# Tuning a minibinder against a sigma subunit

The target was an RNA polymerase sigma subunit from Actinomycetes, or possibly one domain of it: MDEAVLVMQARDGDQRAFADLVNGHRNQIWAVCLQICGNQHDAEDALQATLLAAWRNLDKFRGEARFSTWMHRIAANNALALIRKRKANTTLTDFSDPEAPVTLDADDSAPRFDEQIALRDQLREALQQLSDDIREAVVLREFGDFSYADIAEHQGVGVQTVKSRLNRGRTQLAQYLRAHTTVES

The starting design was this 91-residue minibinder: SKTKKQKMAERIKAVLDSDDPESKLVKEILLSIYARYAKSKGIVSSSSVSLSSLSSYISKLADDDDIDEKSYQFLQILAQIIRILLRPPPQ

Co-folded model of the target and the binder:
């Protein structure tokens, strides 16, 4: 089915057309949610919120951008809102126990065929080291294929600020990945 | 009519072959990732990996018509790191 036809049908209230349209974009939206949120549970919540918001606001999609771009804006907003709510709660009621460190003696049974998942986790963790605005810019650029202008419009800043965020993000990511891939043997 | 896999492999090999100073840190990161991946796949010990062995492995994956999902995901991760760290400005 042509995506443009599905968008038109969904804008007219066709719930099946919307479901088909969403299924075509679900994996891409999930990737944006996951990389901004940094964990699966928050990403699932952000994804569900994104799909609901897209349905509620589909009549406002004017086709000035690609549908995927419009969806990724919604996803980034929902993911960041959820993360910022989490940070506010953690600051107020942080129950982390500094006396119970994450064990350093990794169970030998853990590094089997899960190493591929661990590599993806390292990239996701590296992205989590970035400030929220820098992480959003990097994720939208890489996973959402946003132009600098699209990111600038989304973040409410000038293109020069977006270029600075991306450059700083790349530098911080490279430093983190080097330190954490070379330390792990 | 190159496949998506072949395009990723070409991009990765171009970075591995590059003498640009900007690529040096990225190559170190890619090699470290390969060392862990190769160990988990049972290909080689992590102490025997090199840029030439990585380049050869990438070529092998590109030429193989039917690689498994884990090997395809390895290519995706390397290509993704390259895009994030070395992506040129839009034209």
């Amino acid at each position: 089915m042509d995506e443009a036809v599905l968008v038109m049908q969904a804008r007219d209230g066709d719930q099946r057309a919307f479901a088909d349209l969403v299924n075509g974009h679900r994996n891409q939206i999930w990737a944006v949610c996951l990389q901004i949120c940094g964990n699966q549970h928050d990403a699932e919540d952000a994804l569900q919120a994104t799909l609901l918001a897209a349905w509620r606001n589909l009549d406002k999609f004017r086709g000035e951008a690609r549908f995927s771009t419009w969806m990724h804006r919604i996803a980034a907003n929902n993911a960041l809102a959820l993360i910022r709510k989490r940070k506010a709660n953690t600051t107020l009621t942080d129950f982390s126990d500094p006396e119970a460190p994450v064990t350093l003696d990794a169970d030998d049974s853990a590094p089997r065929f899960d190493e591929q998942i661990a590599l993806r986790d390292q990239l996701r963790e590296a992205l989590q080291q970035l400030s929220d605005d820098i992480r959003e810019a990097v994720v939208l650029r890489e996973f959402g294929d946003f132009s600098y202008a699209d990111i600038a419009e989304h973040q409410g800043v000038g293109v020069q600020t977006v270029k600075s965020r991306l450059n700083r993000g790349r530098t911080q990511l490279a430093q983190y990945l080097r330190a954490h891939t070379t330390v792990e043997s | 009519s190159k496949t998506k896999k072949q395009k990723m492999a070409e991009r990765i090999k171009a970075v591995l072959d590059s003498d640009d100073p900007e690529s040096k840190l990225v190559k170190e990161i890619l090699l470290s990732i390969y060392a862990r991946y190769a160990k988990s796949k049972g290909i080689v010990s992590s102490s025997s990996v090199s840029l030439s062995s990585l380049s050869s492995y990438i070529s092998k994956l590109a030429d193989d018509d039917d690689i498994d999902e884990k090997s395809y995901q390895f290519l995706q991760i390397l290509a993704q790191i390259i895009r994030i760290l070395l992506r040129p400005p839009p034209q």

Let's begin with the site, which was built from helices. The target offered a nonpolar surface made of Leu119, Leu123, Phe143, Leu173, Ala174 and Leu177. Around it stood charged and polar residues, including Glu115, Gln116, Arg120, Glu142, Arg170 and Arg178. The binder met this surface mainly with its helices 2 and 4.

Every structure and outcome here came from prediction, with nothing measured in a lab. All mutations were in the binder, each made on the best design so far.

## Helix 2 and its partners

The first design changed Arg36 to Lys. The arginine formed a salt bridge with the target's Glu115 and a hydrogen bond with Gln122. This variant was predicted to bind on par with the starting design, which stayed in place. The lysine found other partners on the target, hydrogen bonding to the backbone of His180 and resting against Thr181. Perhaps one set of contacts made up for the other.

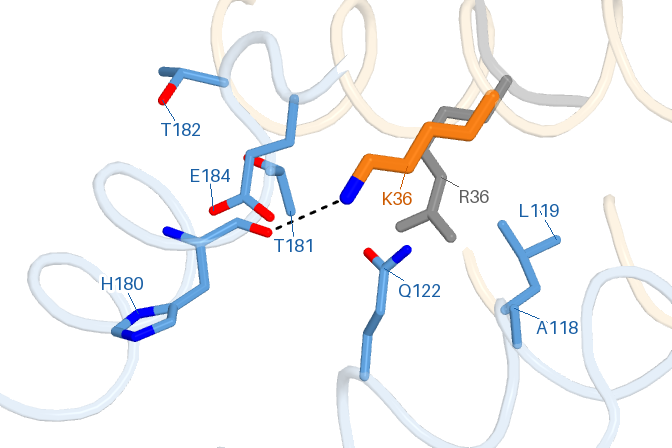
Arg36 to Lys near the target's Gln122, His180 and Thr181, with the old side chain gray, the new one orange and target residues blue. Throughout, dashed lines are the polar contacts of just the one model drawn; the description keeps to bonds found in a majority of the models.

Next came Arg36 to Glu together with Phe74 to Gln. We have met the arginine's partners; Phe74, on helix 4, only grazed the target's Gln116. The pair disfavored binding in the prediction and was dropped. No reliable pose emerged. A negative charge near the target's Glu115 could have been repelled, but losing the phenylalanine may also have mattered.

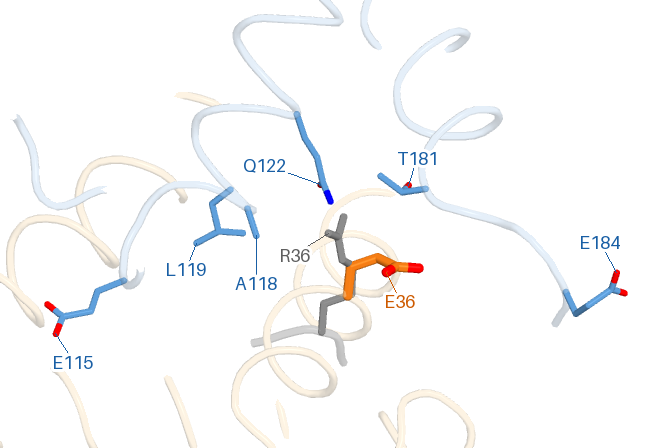
Arg36 to Glu, with the target's Glu115, Gln122 and Glu184.

Another design combined Ile29 to Phe with Ser40 to Val. Ile29 lay against the target's Ala174, Leu177 and Arg178, and Ser40 against Glu115. The complex was expected to form far less readily, and the binder could not be placed with any certainty. An aromatic ring may have been too bulky for the isoleucine's space, or valine may have suited its acidic neighbor poorly. Neither was tested alone, and neither was kept.

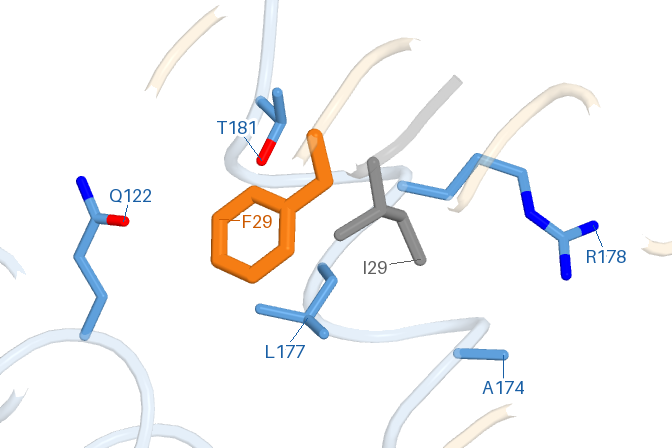
Ile29 to Phe among the target's Ala174, Leu177 and Arg178.

One helical turn before Ile29, we come to Leu25 to Thr. The leucine leaned on the target's Ala174 and Arg178. Predicted binding went up, and this became the best design so far. The threonine only brushed those same residues, so the contacts did not explain the gain. Possibly a smaller, more polar side chain was more comfortable at this edge.

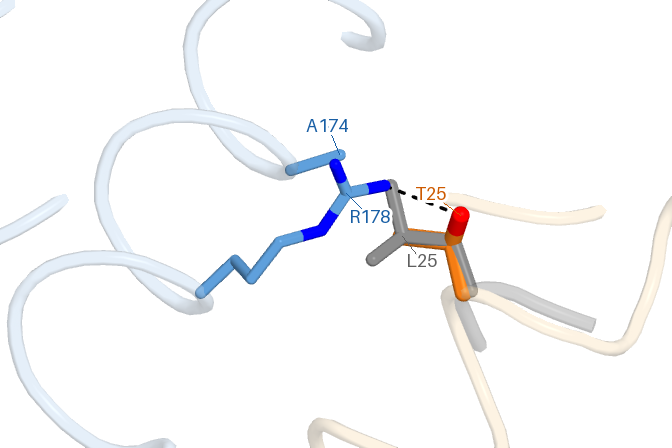
Leu25 to Thr beside the target's Ala174 and Arg178.

## Across both helices and into a loop

With Thr25 in place, the next design paired Ser32 to Ala with Gln80 to Leu. Ser32 touched the target's Thr181 and Thr182, while Gln80, on helix 4, touched Leu123. The result was a loss in computed affinity, and the pair was set aside. Ala32 kept only Thr181, while Leu80 reached both Leu123 and Phe143. Both mutations removed a hydrogen-bonding group, which may have outweighed the added nonpolar contact, though we cannot say which was responsible.

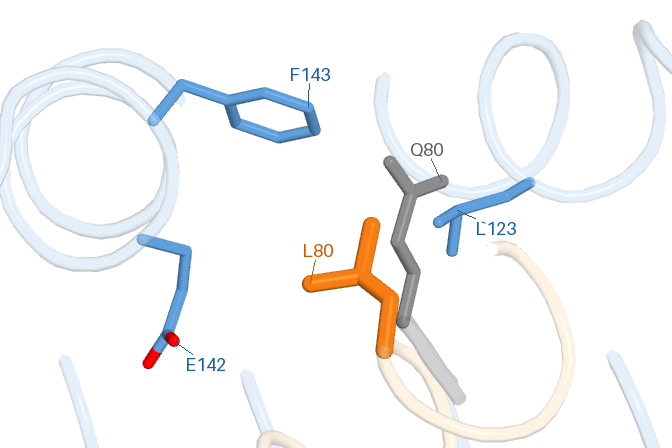
Gln80 to Leu, with the target's Leu123, Glu142 and Phe143.

Then there was Asp19 to Glu, at a loop position with no lasting contact with the target. The variant was expected to bind about as well as the best design so far, and it was not adopted. Glutamate found no steady partner either, and keeping the same charge away from the interface presumably changed little.

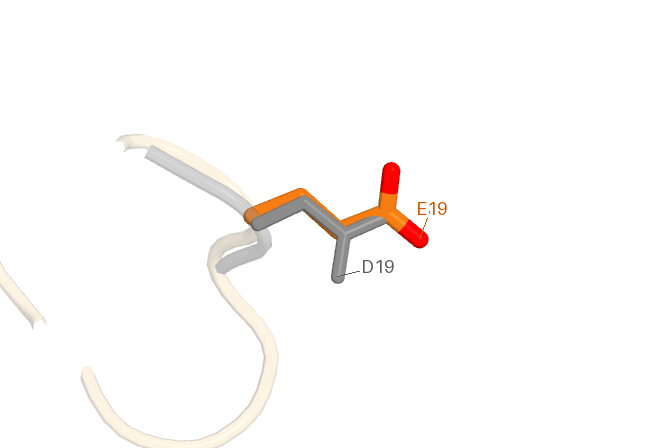
Asp19 to Glu, with no target residue close enough to draw.

## Along helix 4

At the end of helix 4, we have Leu85 to Val. The leucine nestled against the target's Arg170, Leu173 and Ala174. This mutation strongly disfavored modelled binding, left no dependable pose and was discarded. Valine is nonpolar too, but it is shorter, branches close to the backbone and is less at home in a helix. Reach and shape probably mattered here.

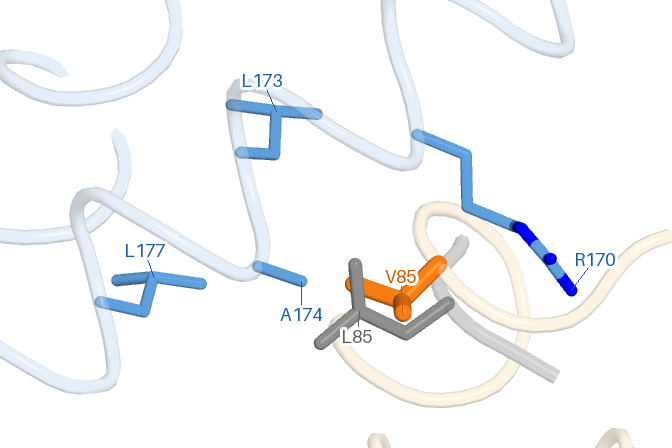
Leu85 to Val, facing the target's Arg170, Leu173, Ala174 and Leu177.

Next door came Ile84 to Asp. The isoleucine sat against the target's Leu123 and Glu142, and its backbone hydrogen bonded to Arg170. The complex was predicted to form much less readily, so the isoleucine stayed. No trustworthy pose was found. Aspartate would have brought a negative charge into largely nonpolar surroundings, right beside the target's Glu142, which was likely costly on both counts.

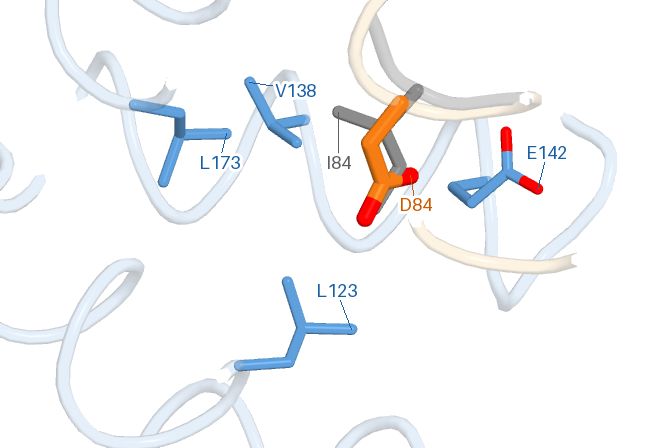
Ile84 to Asp, laid onto the earlier design's pose, with the target's Leu123, Val138, Glu142 and Leu173.

Two turns back was Ile77 to Pro, replacing a side chain that contacted the target's Leu119 and Arg120. Computed binding stayed roughly flat, and the mutation was not carried forward. Proline held on to Leu119 and lost Arg120. Because proline usually disrupts a helix, I would be wary of generalizing from this tolerance, which the contacts did not account for.

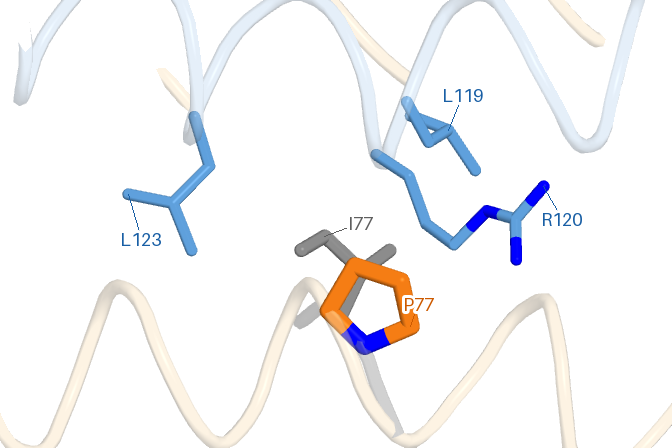
Ile77 to Pro near the target's Leu119, Arg120 and Leu123.

Near the start of the helix, one design made both Lys70 to Ser and Gln73 to Ser. By this stage Lys70 had no stable partner, and Gln73 lay against the target's Arg120. The pair brought a gain in predicted affinity and became the best design so far. Ser73 settled against the target's Gln116, which Ser70 touched lightly. Over on helix 2, the binder's Arg36 regained its salt bridge with Glu115 and picked up contact with the target's Val183. Shorter side chains may have let the binder seat better, but the credit belongs to the pair.

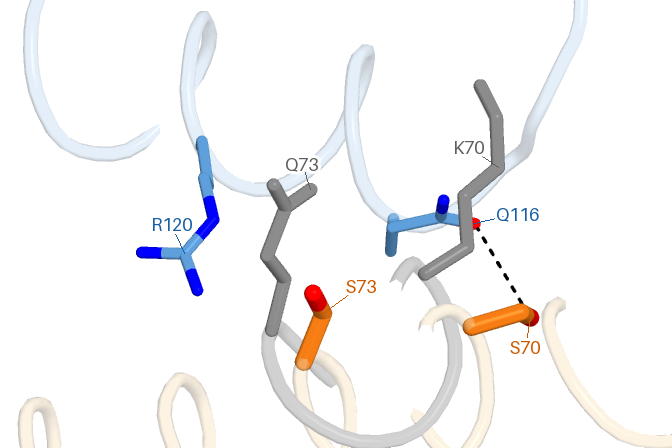
Gln73 to Ser and Lys70 to Ser, with the target's Gln116 and Arg120.

## The patch around Glu142 and Leu173

On that background came Ile84 to Leu. The isoleucine still touched the target's Leu123 and Glu142, with its backbone bonded to Arg170. This variant was expected to bind far more strongly, and it took over as the best design so far. Leucine kept Glu142 and reached Leu173, giving up the other contacts.

The effects spread along the interface. The binder's Ser73 gained a hydrogen bond to the target's Arg120, and its Gln80 gained one to Glu142. Meanwhile, the binder's Thr25 lost close contact with Arg178, as did its Leu85 with Arg170. Leucine has the same atoms as isoleucine but branches farther out, so a better fit in shape probably let the helix settle differently.

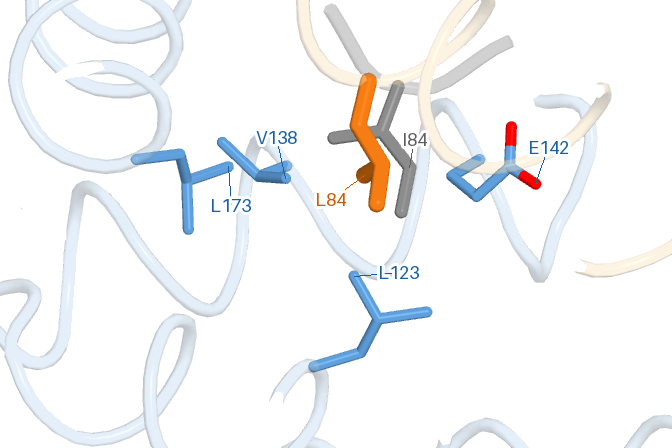
Ile84 to Leu among the target's Leu123, Val138, Glu142 and Leu173.

The following design changed Leu84 to Asp, removing the side chain that lay against the target's Glu142 and Leu173. This heavily disfavored binding in the prediction, and leucine was retained. Once again aspartate gave no credible pose. Its behavior on both backgrounds suggested that this spot needed nonpolar bulk and could not accommodate an acid.

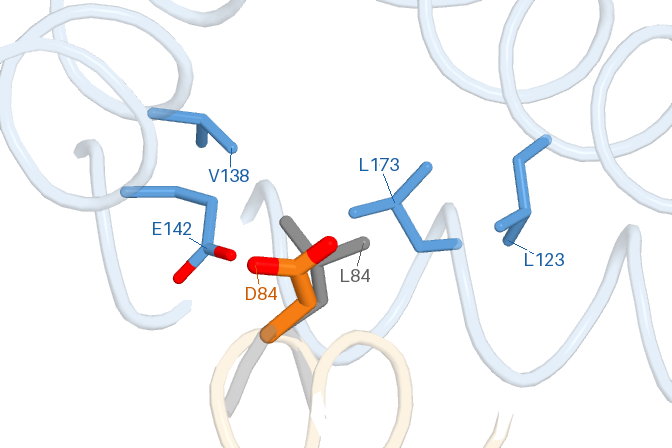
Leu84 to Asp, laid onto the earlier design's pose, with the target's Leu123, Val138, Glu142 and Leu173.

## The edges of helix 4

Now consider Ser73 to Arg. The serine touched the target's Gln116 and hydrogen bonded to Arg120. The complex was expected to form less readily, so serine stayed. Arg73 hydrogen bonded to Gln116, as did the backbone of the binder's Ser70. However, the new positive charge sat close to the target's Arg120, which lost its hydrogen bonds to binder positions 73 and 76. Repulsion and those lost bonds likely outweighed the new ones.

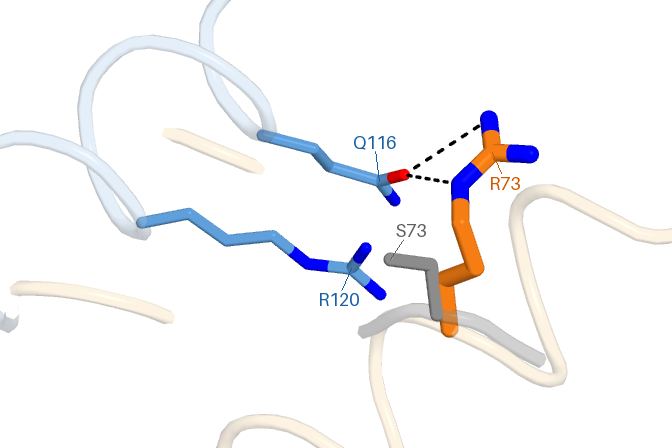
Ser73 to Arg beside the target's Gln116 and Arg120.

Farther along came Gln80 to Glu. The glutamine hydrogen bonded to the target's Glu142 and rested on Phe143. Modelled binding went down, and the mutation was left behind. Glu80 touched Leu123 and Phe143, but the bond to Glu142 was gone, and so was the salt bridge from the binder's Arg83 to that residue. Glutamine's amide can donate a hydrogen bond to a carboxylate, whereas a charged glutamate cannot and probably repelled it.

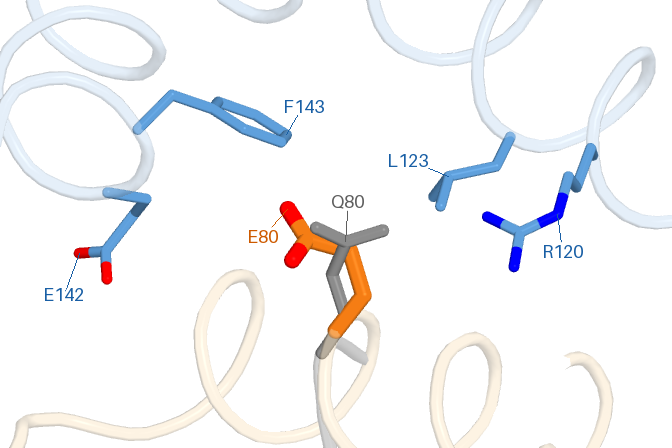
Gln80 to Glu, with the target's Arg120, Leu123, Glu142 and Phe143.

In the loop just past the helix was Leu86 to Ile, where the leucine made only glancing contact with the target's Arg170. There was essentially no change in predicted affinity, and leucine remained. Isoleucine made the same faint contact. With so little to fit against, side-chain branching presumably mattered little.

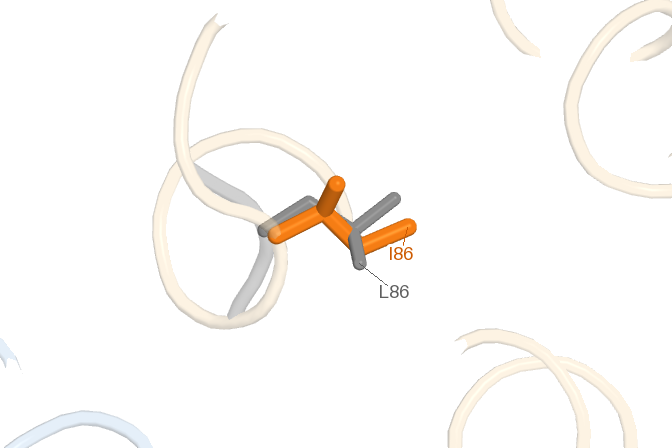
Leu86 to Ile, with no target residue close enough to draw.

## What the target wanted

The best design overall carried Leu25 to Thr, Lys70 to Ser, Gln73 to Ser and Ile84 to Leu. Its interface was modelled confidently, and it was predicted to bind far better than the starting design.

Here is its sequence: SKTKKQKMAERIKAVLDSDDPESKTVKEILLSIYARYAKSKGIVSSSSVSLSSLSSYISKLADDDDIDESSYSFLQILAQIIRLLLRPPPQ

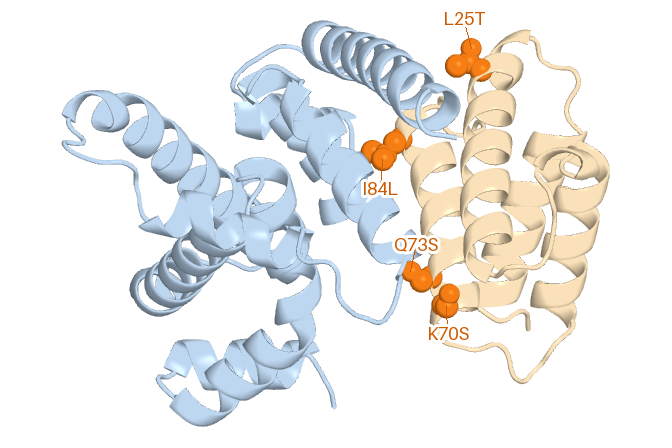
The whole final complex, with the target pale blue, the binder pale orange and side chains that differ from the start shown as orange spheres.

So what did the predictions favor? At the center, they favored aliphatic side chains of the right shape. The binder's Leu84 and Leu85 covered the target's surface around Leu173, and leucine did much better than isoleucine at 84 or valine at 85. The binder's Ile29, Ile33, Ile77 and Ile81 extended that cover across the target's Leu177, Leu119 and Leu123.

Around the rim, they favored complementary polar groups. The binder's Gln80 and Arg83 engaged the target's Glu142, and its Glu28 paired with Arg178. Its Arg36 paired with Glu115, although lysine served about as well. Small polar residues suited the edges, with threonine at binder position 25 and serines, introduced together, at 70 and 73.

Above all, the predictions argued against placing like charges together: an acid at binder position 80 or 84 near the target's Glu142, or arginine at 73 near its Arg120. They also cautioned against glutamate at 36 and phenylalanine at 29, though each was seen only alongside another mutation.